Side-chain swaps in a nanobody designed against XisI

The target, the XisI protein from the Terrabacteria group: MEQIERYRQIIRQMIETYAAIRPSRGEIEIETIFDAGNDHYELIYSGWNGPYRIHGSVLHVDIRNGKVWIQHDGTEDGIAEELVDAGIPREHIVLAFKPPAIRPHTDFAVA

The starting binder, a nanobody: DVQLQASGGGSVQAGGSLRLSCVASQNINSFLSIGWYRQVPGSQRERVALIFANTENYAGSVEGRFTISRDNAKNSIYLQMNNLKPEDSAVYYCRAMFRKRYWGQGTQVTVSS

Modelled complex:
């Protein structure tokens, strides 16, 4: 319980940090979705860059079975190492955006 | 791009203190995390102290002896290192992260017994 709440706080703080910085281009709404009841945490961009529709997940992180699942990572260098630096053990982070066959070749959890 | 300049390293005897400084070329509030790593030759860099969002995180080996702090007006972070031990001898690096990781040049800390 204490550990999971700590993970929730870390994930929320990370997403809020990315949400506070506006994209350099376009008219973009920045939306966070924090569903602590089911442990789904999202950052979504929604808007327009000129004639082009911008709508999609920037970050999608879940907590499942006591581990942090990175479902989508739209950052250039990835957030997994930042979560490690914030105090989440590598064995409690799943790179869910990678095929399961690839995950054993990373330093992170398979599931 | 982002430049990080670390300073304040040197030689001290065990039990002594040093204060490291790191100046960033841009507003440090724009980073998800910023802090200090260290590396002994032949080993990987390891986290020493980090400000993640607004939360301080320390490696267990330095907790209670080292203190990280920031001065937003000067775009700077600091590492106050007290009660230094020979095992704290390493090259210390300033690092910042938001979307991408940026490393400063190292500054040598040598603690003699």

The site comprised two helical stretches of the target and their adjoining loops. One side was largely hydrophobic (Ile10, Met14, Tyr18, Ile21), the other acidic (Glu76, Asp77, Glu82, Asp85). All structures and outcomes here were computed from models of the interface, not measured.

Numbering is sequential along each chain, not by an antibody scheme. Swapped residues are the binder's, and the residues they touch are the target's. Each trial was compared with the reference, the best design up to that point.

Trial 1 put threonine in place of Ser33 in CDR1 and serine in place of Phe52 in CDR2. Ser33 had hydrogen-bonded to Glu82, while Phe52 lay against Ile10, Met14, Glu82 and Ala86. Predicted affinity decreased. The variant could not be placed reliably, though losing a large hydrophobic side chain was a plausible cost.

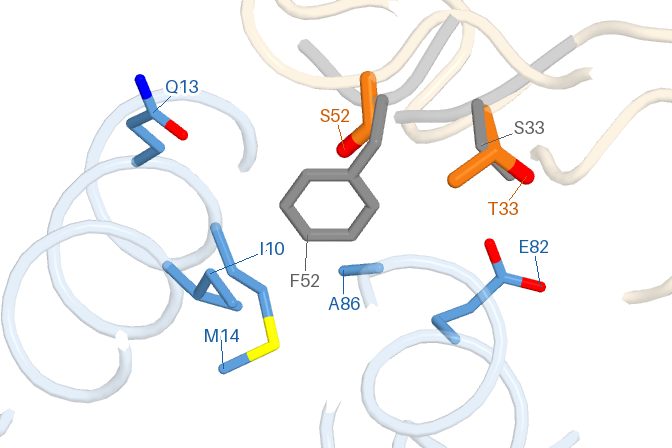
Ser52 and Thr33 near target Ile10, Met14 and Glu82, with old side chains gray, new ones orange and target residues blue. Throughout, dashed lines are the polar contacts of just the one model drawn; the description keeps to bonds found in a majority of the models.

Trial 2 paired threonine in place of Ser33, a partner of Glu82, with aspartate in place of Arg101 in CDR3. The arginine had formed a salt bridge with Glu82 and hydrogen bonds to Asp77 and Gly78. The pair underperformed in silico. No dependable model emerged, but aspartate was probably repelled by this acidic patch.

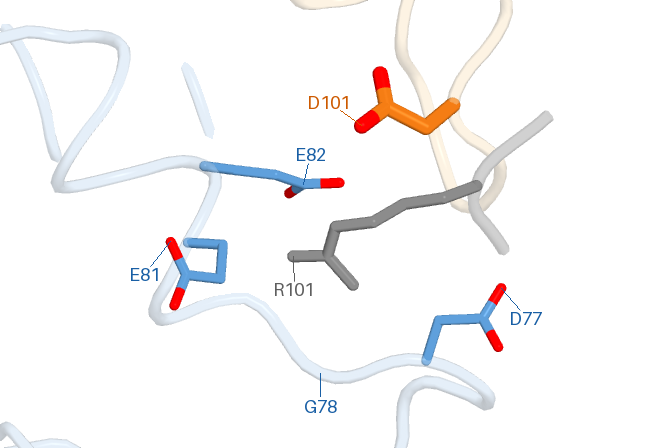
Aspartate in place of Arg101, near target Asp77, Gly78 and Glu82.

Trial 3 tested tryptophan in place of CDR3's Phe98, which had rested on Tyr18 and Ile21, and lysine in place of Arg101. Predicted affinity was lower, and the binding geometry uncertain. Lysine kept the charge but perhaps not arginine's hydrogen bonds; the bulkier ring could equally have been responsible.

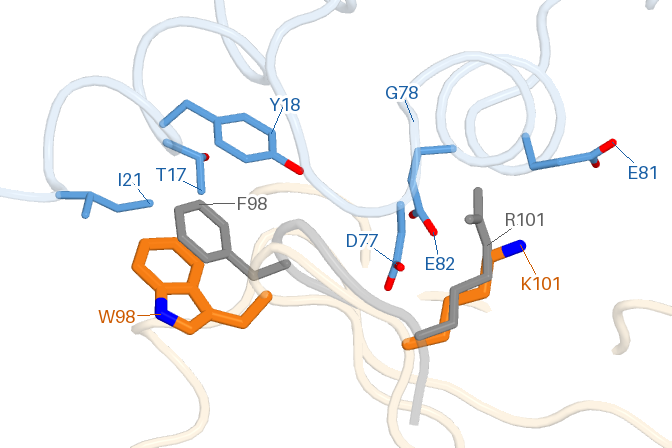
Trp98 and Lys101 near target Tyr18, Ile21, Asp77 and Glu82.

Trial 4 introduced glycine in place of Leu32 in CDR1 and histidine in place of Lys100 in CDR3. The leucine had touched Met14, Thr17, Tyr18 and Glu82, and the lysine Glu76 and Asp77. These swaps were predicted to diminish binding. New contacts could not be assigned, but losing hydrophobic surface or positive charge may have mattered.

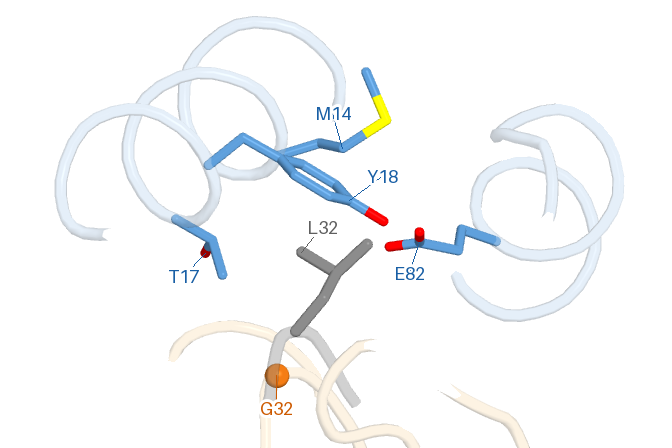
Glycine in place of Leu32, near target Met14, Thr17 and Tyr18.

Trial 5, still on the starting design, put glycine in place of Ala53, a CDR2 residue that grazed Gln13 and Thr17. The modelled interface improved, making this the reference. Gly53 only brushed Gln13, and binder Arg99 lost backbone hydrogen bonds to Tyr18 and Asp77, so the contacts did not explain the gain.

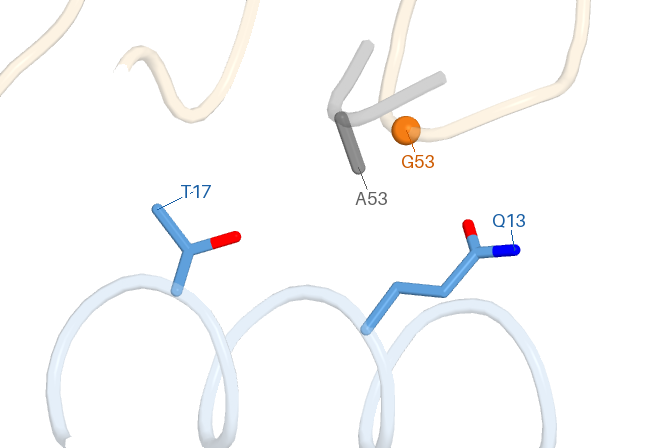
Glycine in place of Ala53, near target Gln13 and Thr17.

Trial 6 used arginine in place of Lys100, which by then only skimmed Glu76 and Asp77. Predicted affinity increased, and the swap was kept. Arg100 lay against both residues and formed a salt bridge with Asp77, suggesting that its longer side chain reached the acidic loop more easily.

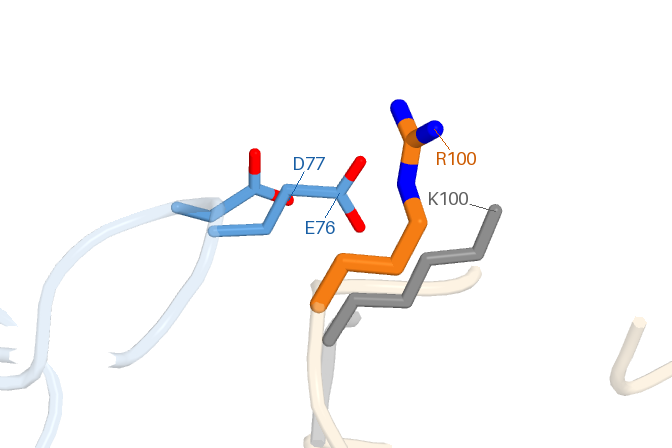
Arginine in place of Lys100, near target Glu76 and Asp77.

Trial 7 changed CDR2, with lysine in place of Asn54 and isoleucine in place of Thr55. Both old residues had made only glancing contact with Gln13. The modelled interface deteriorated. The Lys54 backbone hydrogen-bonded to Gln13 and Ile55 met Gln9 and Ile10, added contacts that left the decline unexplained.

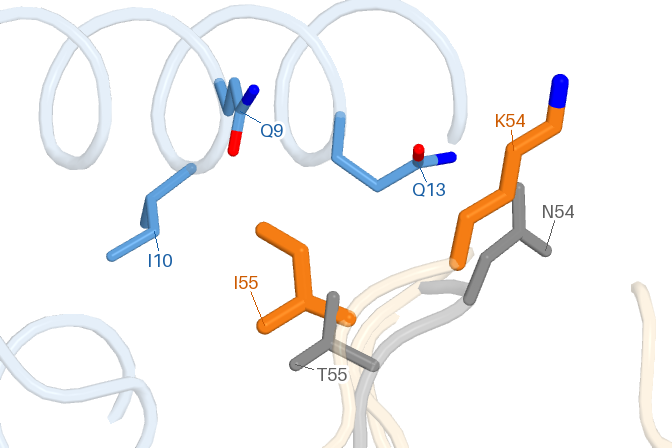
Lys54 and Ile55 near target Gln9, Ile10 and Gln13.

Trial 8 combined lysine in place of Asn54, beside Gln13, with arginine in place of Phe98, which had touched Ile21 and bonded through its backbone to Tyr18. The variant outperformed the reference in silico and replaced it. Arg98 preserved those contacts, the Lys54 backbone and binder Thr55 hydrogen-bonded to Gln13, and binder Arg99 regained its bond to Asp77. Extra positive charge may have suited the acidic target, though neither swap could be credited alone.

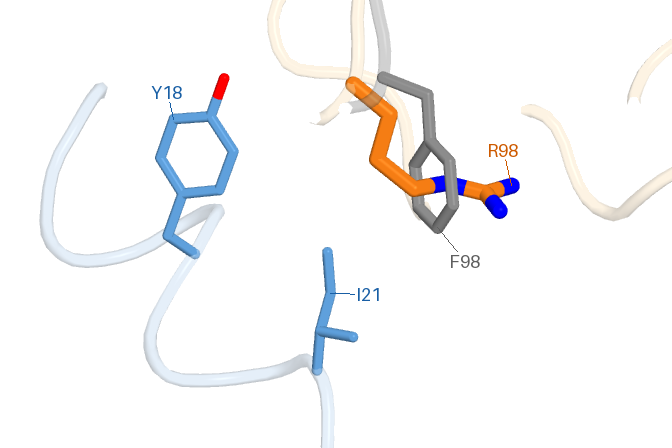
Arginine in place of Phe98, near target Tyr18 and Ile21.

Trial 9 put threonine in place of Arg99, whose backbone had paired with that of Glu76 and Asp77. This swap was predicted to boost binding and was carried forward. Thr99 kept the pairing and added contact with Thr75. A short, branched side chain probably fitted well beside that loop.

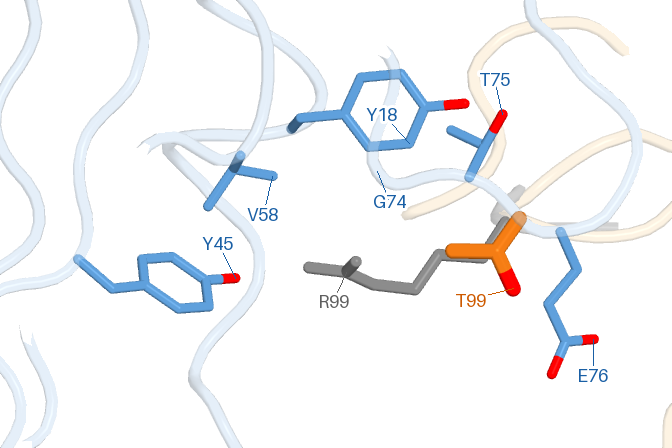
Threonine in place of Arg99, near target Tyr18, Thr75 and Glu76.

Trial 10 isolated isoleucine in place of Thr55, now hydrogen-bonded to Gln13. Predicted affinity decreased. Ile55 again leaned on Gln9 and Ile10 but had no hydroxyl to offer Gln13. Together with trial 7, this suggested a preference for a small polar residue there.

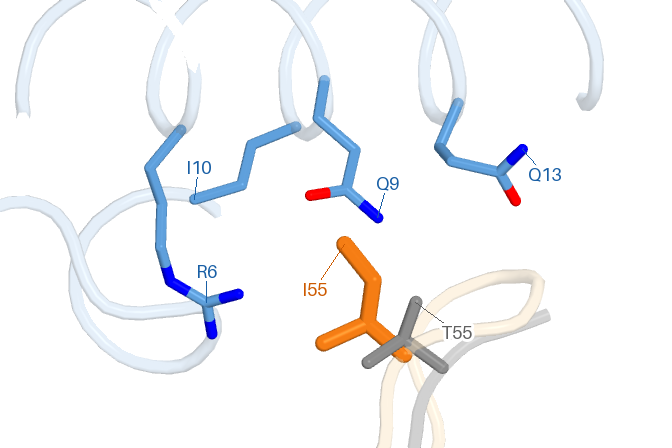
Isoleucine in place of Thr55, near target Gln9, Ile10 and Gln13.

Trial 11 altered CDR1, with aspartate in place of Ser30, which had touched Ile21, and isoleucine in place of Leu32, which had touched Met14, Tyr18 and Glu82. Predicted affinity was far lower. Asp30 still met Ile21, but Ile32 no longer reached Glu82, and binder Arg98 lost its bond to Tyr18. Either a carboxylate against a hydrophobic residue or the altered branching could have been costly.

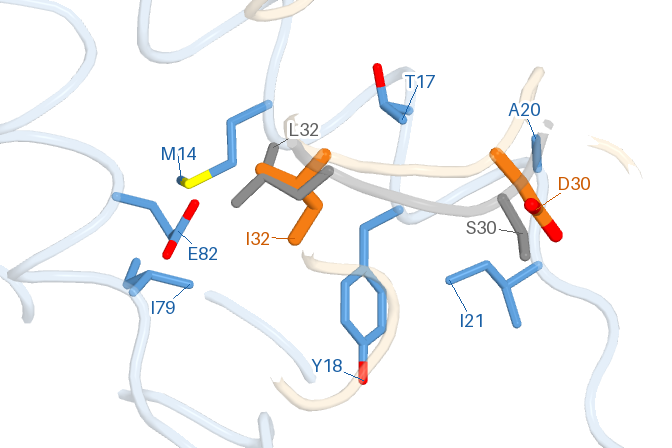
Asp30 and Ile32 near target Met14, Tyr18, Ile21 and Glu82.

Trial 12 tried lysine in place of Met97, a CDR3 residue lying against Glu82. The modelled interface deteriorated sharply. Lys97 formed a salt bridge with Glu82, but binder Ser33 lost its hydrogen bond to that glutamate, and binder Ser30 and Leu32 lost contact with Ile21 and Tyr18, respectively. The new charge pair apparently came at the expense of CDR1's fit.

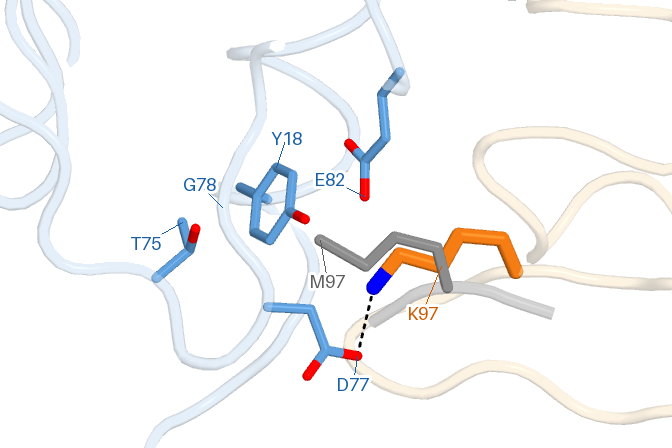
Lysine in place of Met97, near target Tyr18, Thr75 and Glu82.

Trial 13 put isoleucine in place of the same Met97, next to Glu82. It underperformed badly in silico, yielding no trustworthy complex. Since charged and branched hydrophobic replacements both fared poorly, the position probably needed methionine's combination of neutrality and flexibility.

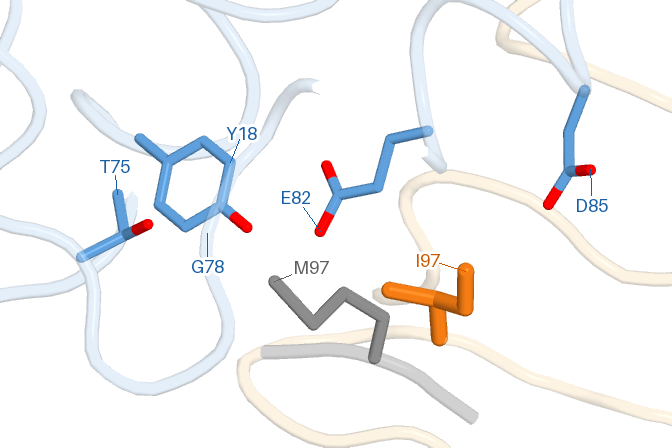
Isoleucine in place of Met97, near target Tyr18, Thr75 and Glu82.

Trial 14 placed leucine in place of Arg101, which had engaged Asp77, Gly78 and Glu82. The swap was predicted to diminish binding. Leu101 retained only its backbone bond to Asp77, implying that arginine's salt bridge and side-chain hydrogen bonds mattered, consistent with trials 2 and 3.

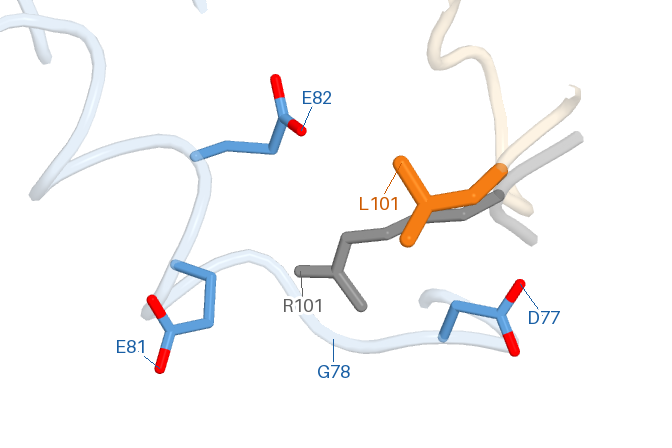
Leucine in place of Arg101, near target Asp77, Gly78 and Glu82.

Trial 15 put phenylalanine in place of Leu50 and tryptophan in place of Phe52, both in CDR2. Leu50 had rested on Asp85, and Phe52 on Ile10, Met14, Glu82 and Ala86. Predicted affinity decreased steeply. The placement was too uncertain to interpret, but the larger side chains may have crowded the helices.

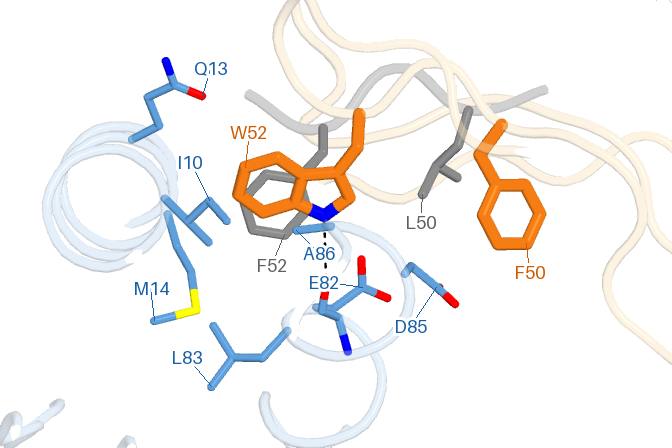
Phe50 and Trp52 near target Met14, Glu82, Asp85 and Ala86.

Trial 16 offered the same surface histidine in place of Leu50 and leucine in place of Phe52. The modelled interface improved greatly, and both swaps were kept. His50 touched Asp85 and hydrogen-bonded to Glu82, while Leu52 gave up Ile10 but reached Leu83. Binder Arg47 and Asn57 gained hydrogen bonds to the Asp85 backbone, although some contacts elsewhere lapsed. A polar ring beside the acids and a smaller hydrophobe between the helices probably seated CDR2 better, but their contributions were not separated.

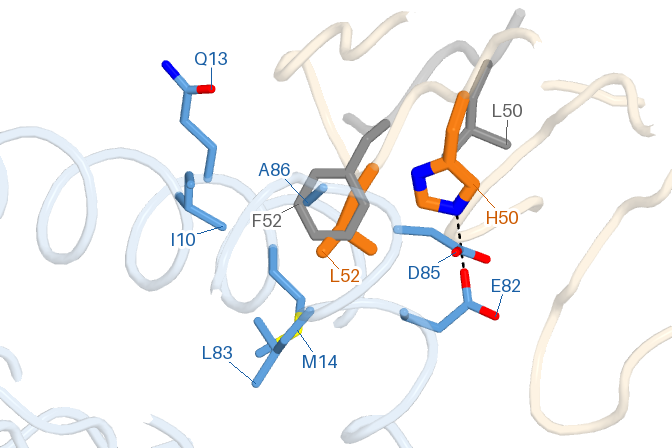
His50 and Leu52 near target Met14, Glu82, Leu83 and Asp85.

That variant was the best overall, with a confidently modelled interface and far higher predicted affinity than the start. Its new residues were His50, Leu52, Gly53, Lys54, Arg98, Thr99 and Arg100.

The final sequence: DVQLQASGGGSVQAGGSLRLSCVASQNINSFLSIGWYRQVPGSQRERVAHILGKTENYAGSVEGRFTISRDNAKNSIYLQMNNLKPEDSAVYYCRAMRTRRYWGQGTQVTVSS

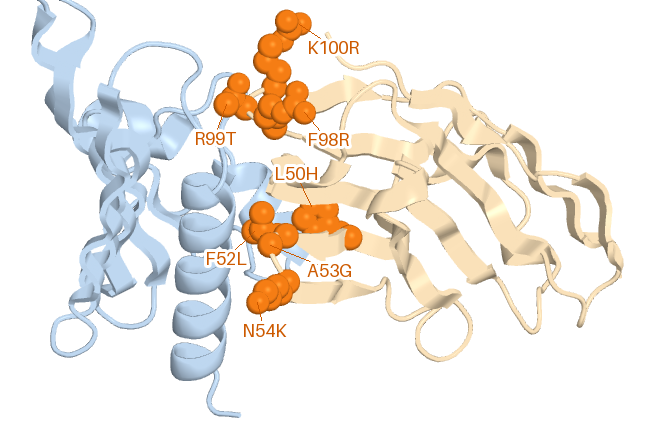
The whole final complex, with the target pale blue, the binder pale orange and changed side chains as orange spheres.

The predictions favored a binder that surrounded target Glu82 and Asp85 with salt bridges from Arg95 and Arg101 and hydrogen bonds from Ser33, Tyr37 and His50. Along the target's acidic loop, they favored backbone pairing by a threonine at binder position 99, followed by an arginine, which in the final model bridged to target Glu76. The hydrophobic side was best served by leucines at binder positions 32 and 52, with glycine at 53 and threonine at 55 nearby, while position 97 preferred a flexible, neutral methionine.

They argued against replacing binder Arg101, putting isoleucine at 55 or 97, or adding a salt bridge that displaced existing contacts. Less certainly, because the swaps came in pairs, they also disfavored bulkier aromatics at 50 and 52, tiny residues at 32 or 52, and aspartate at 30 with isoleucine at 32.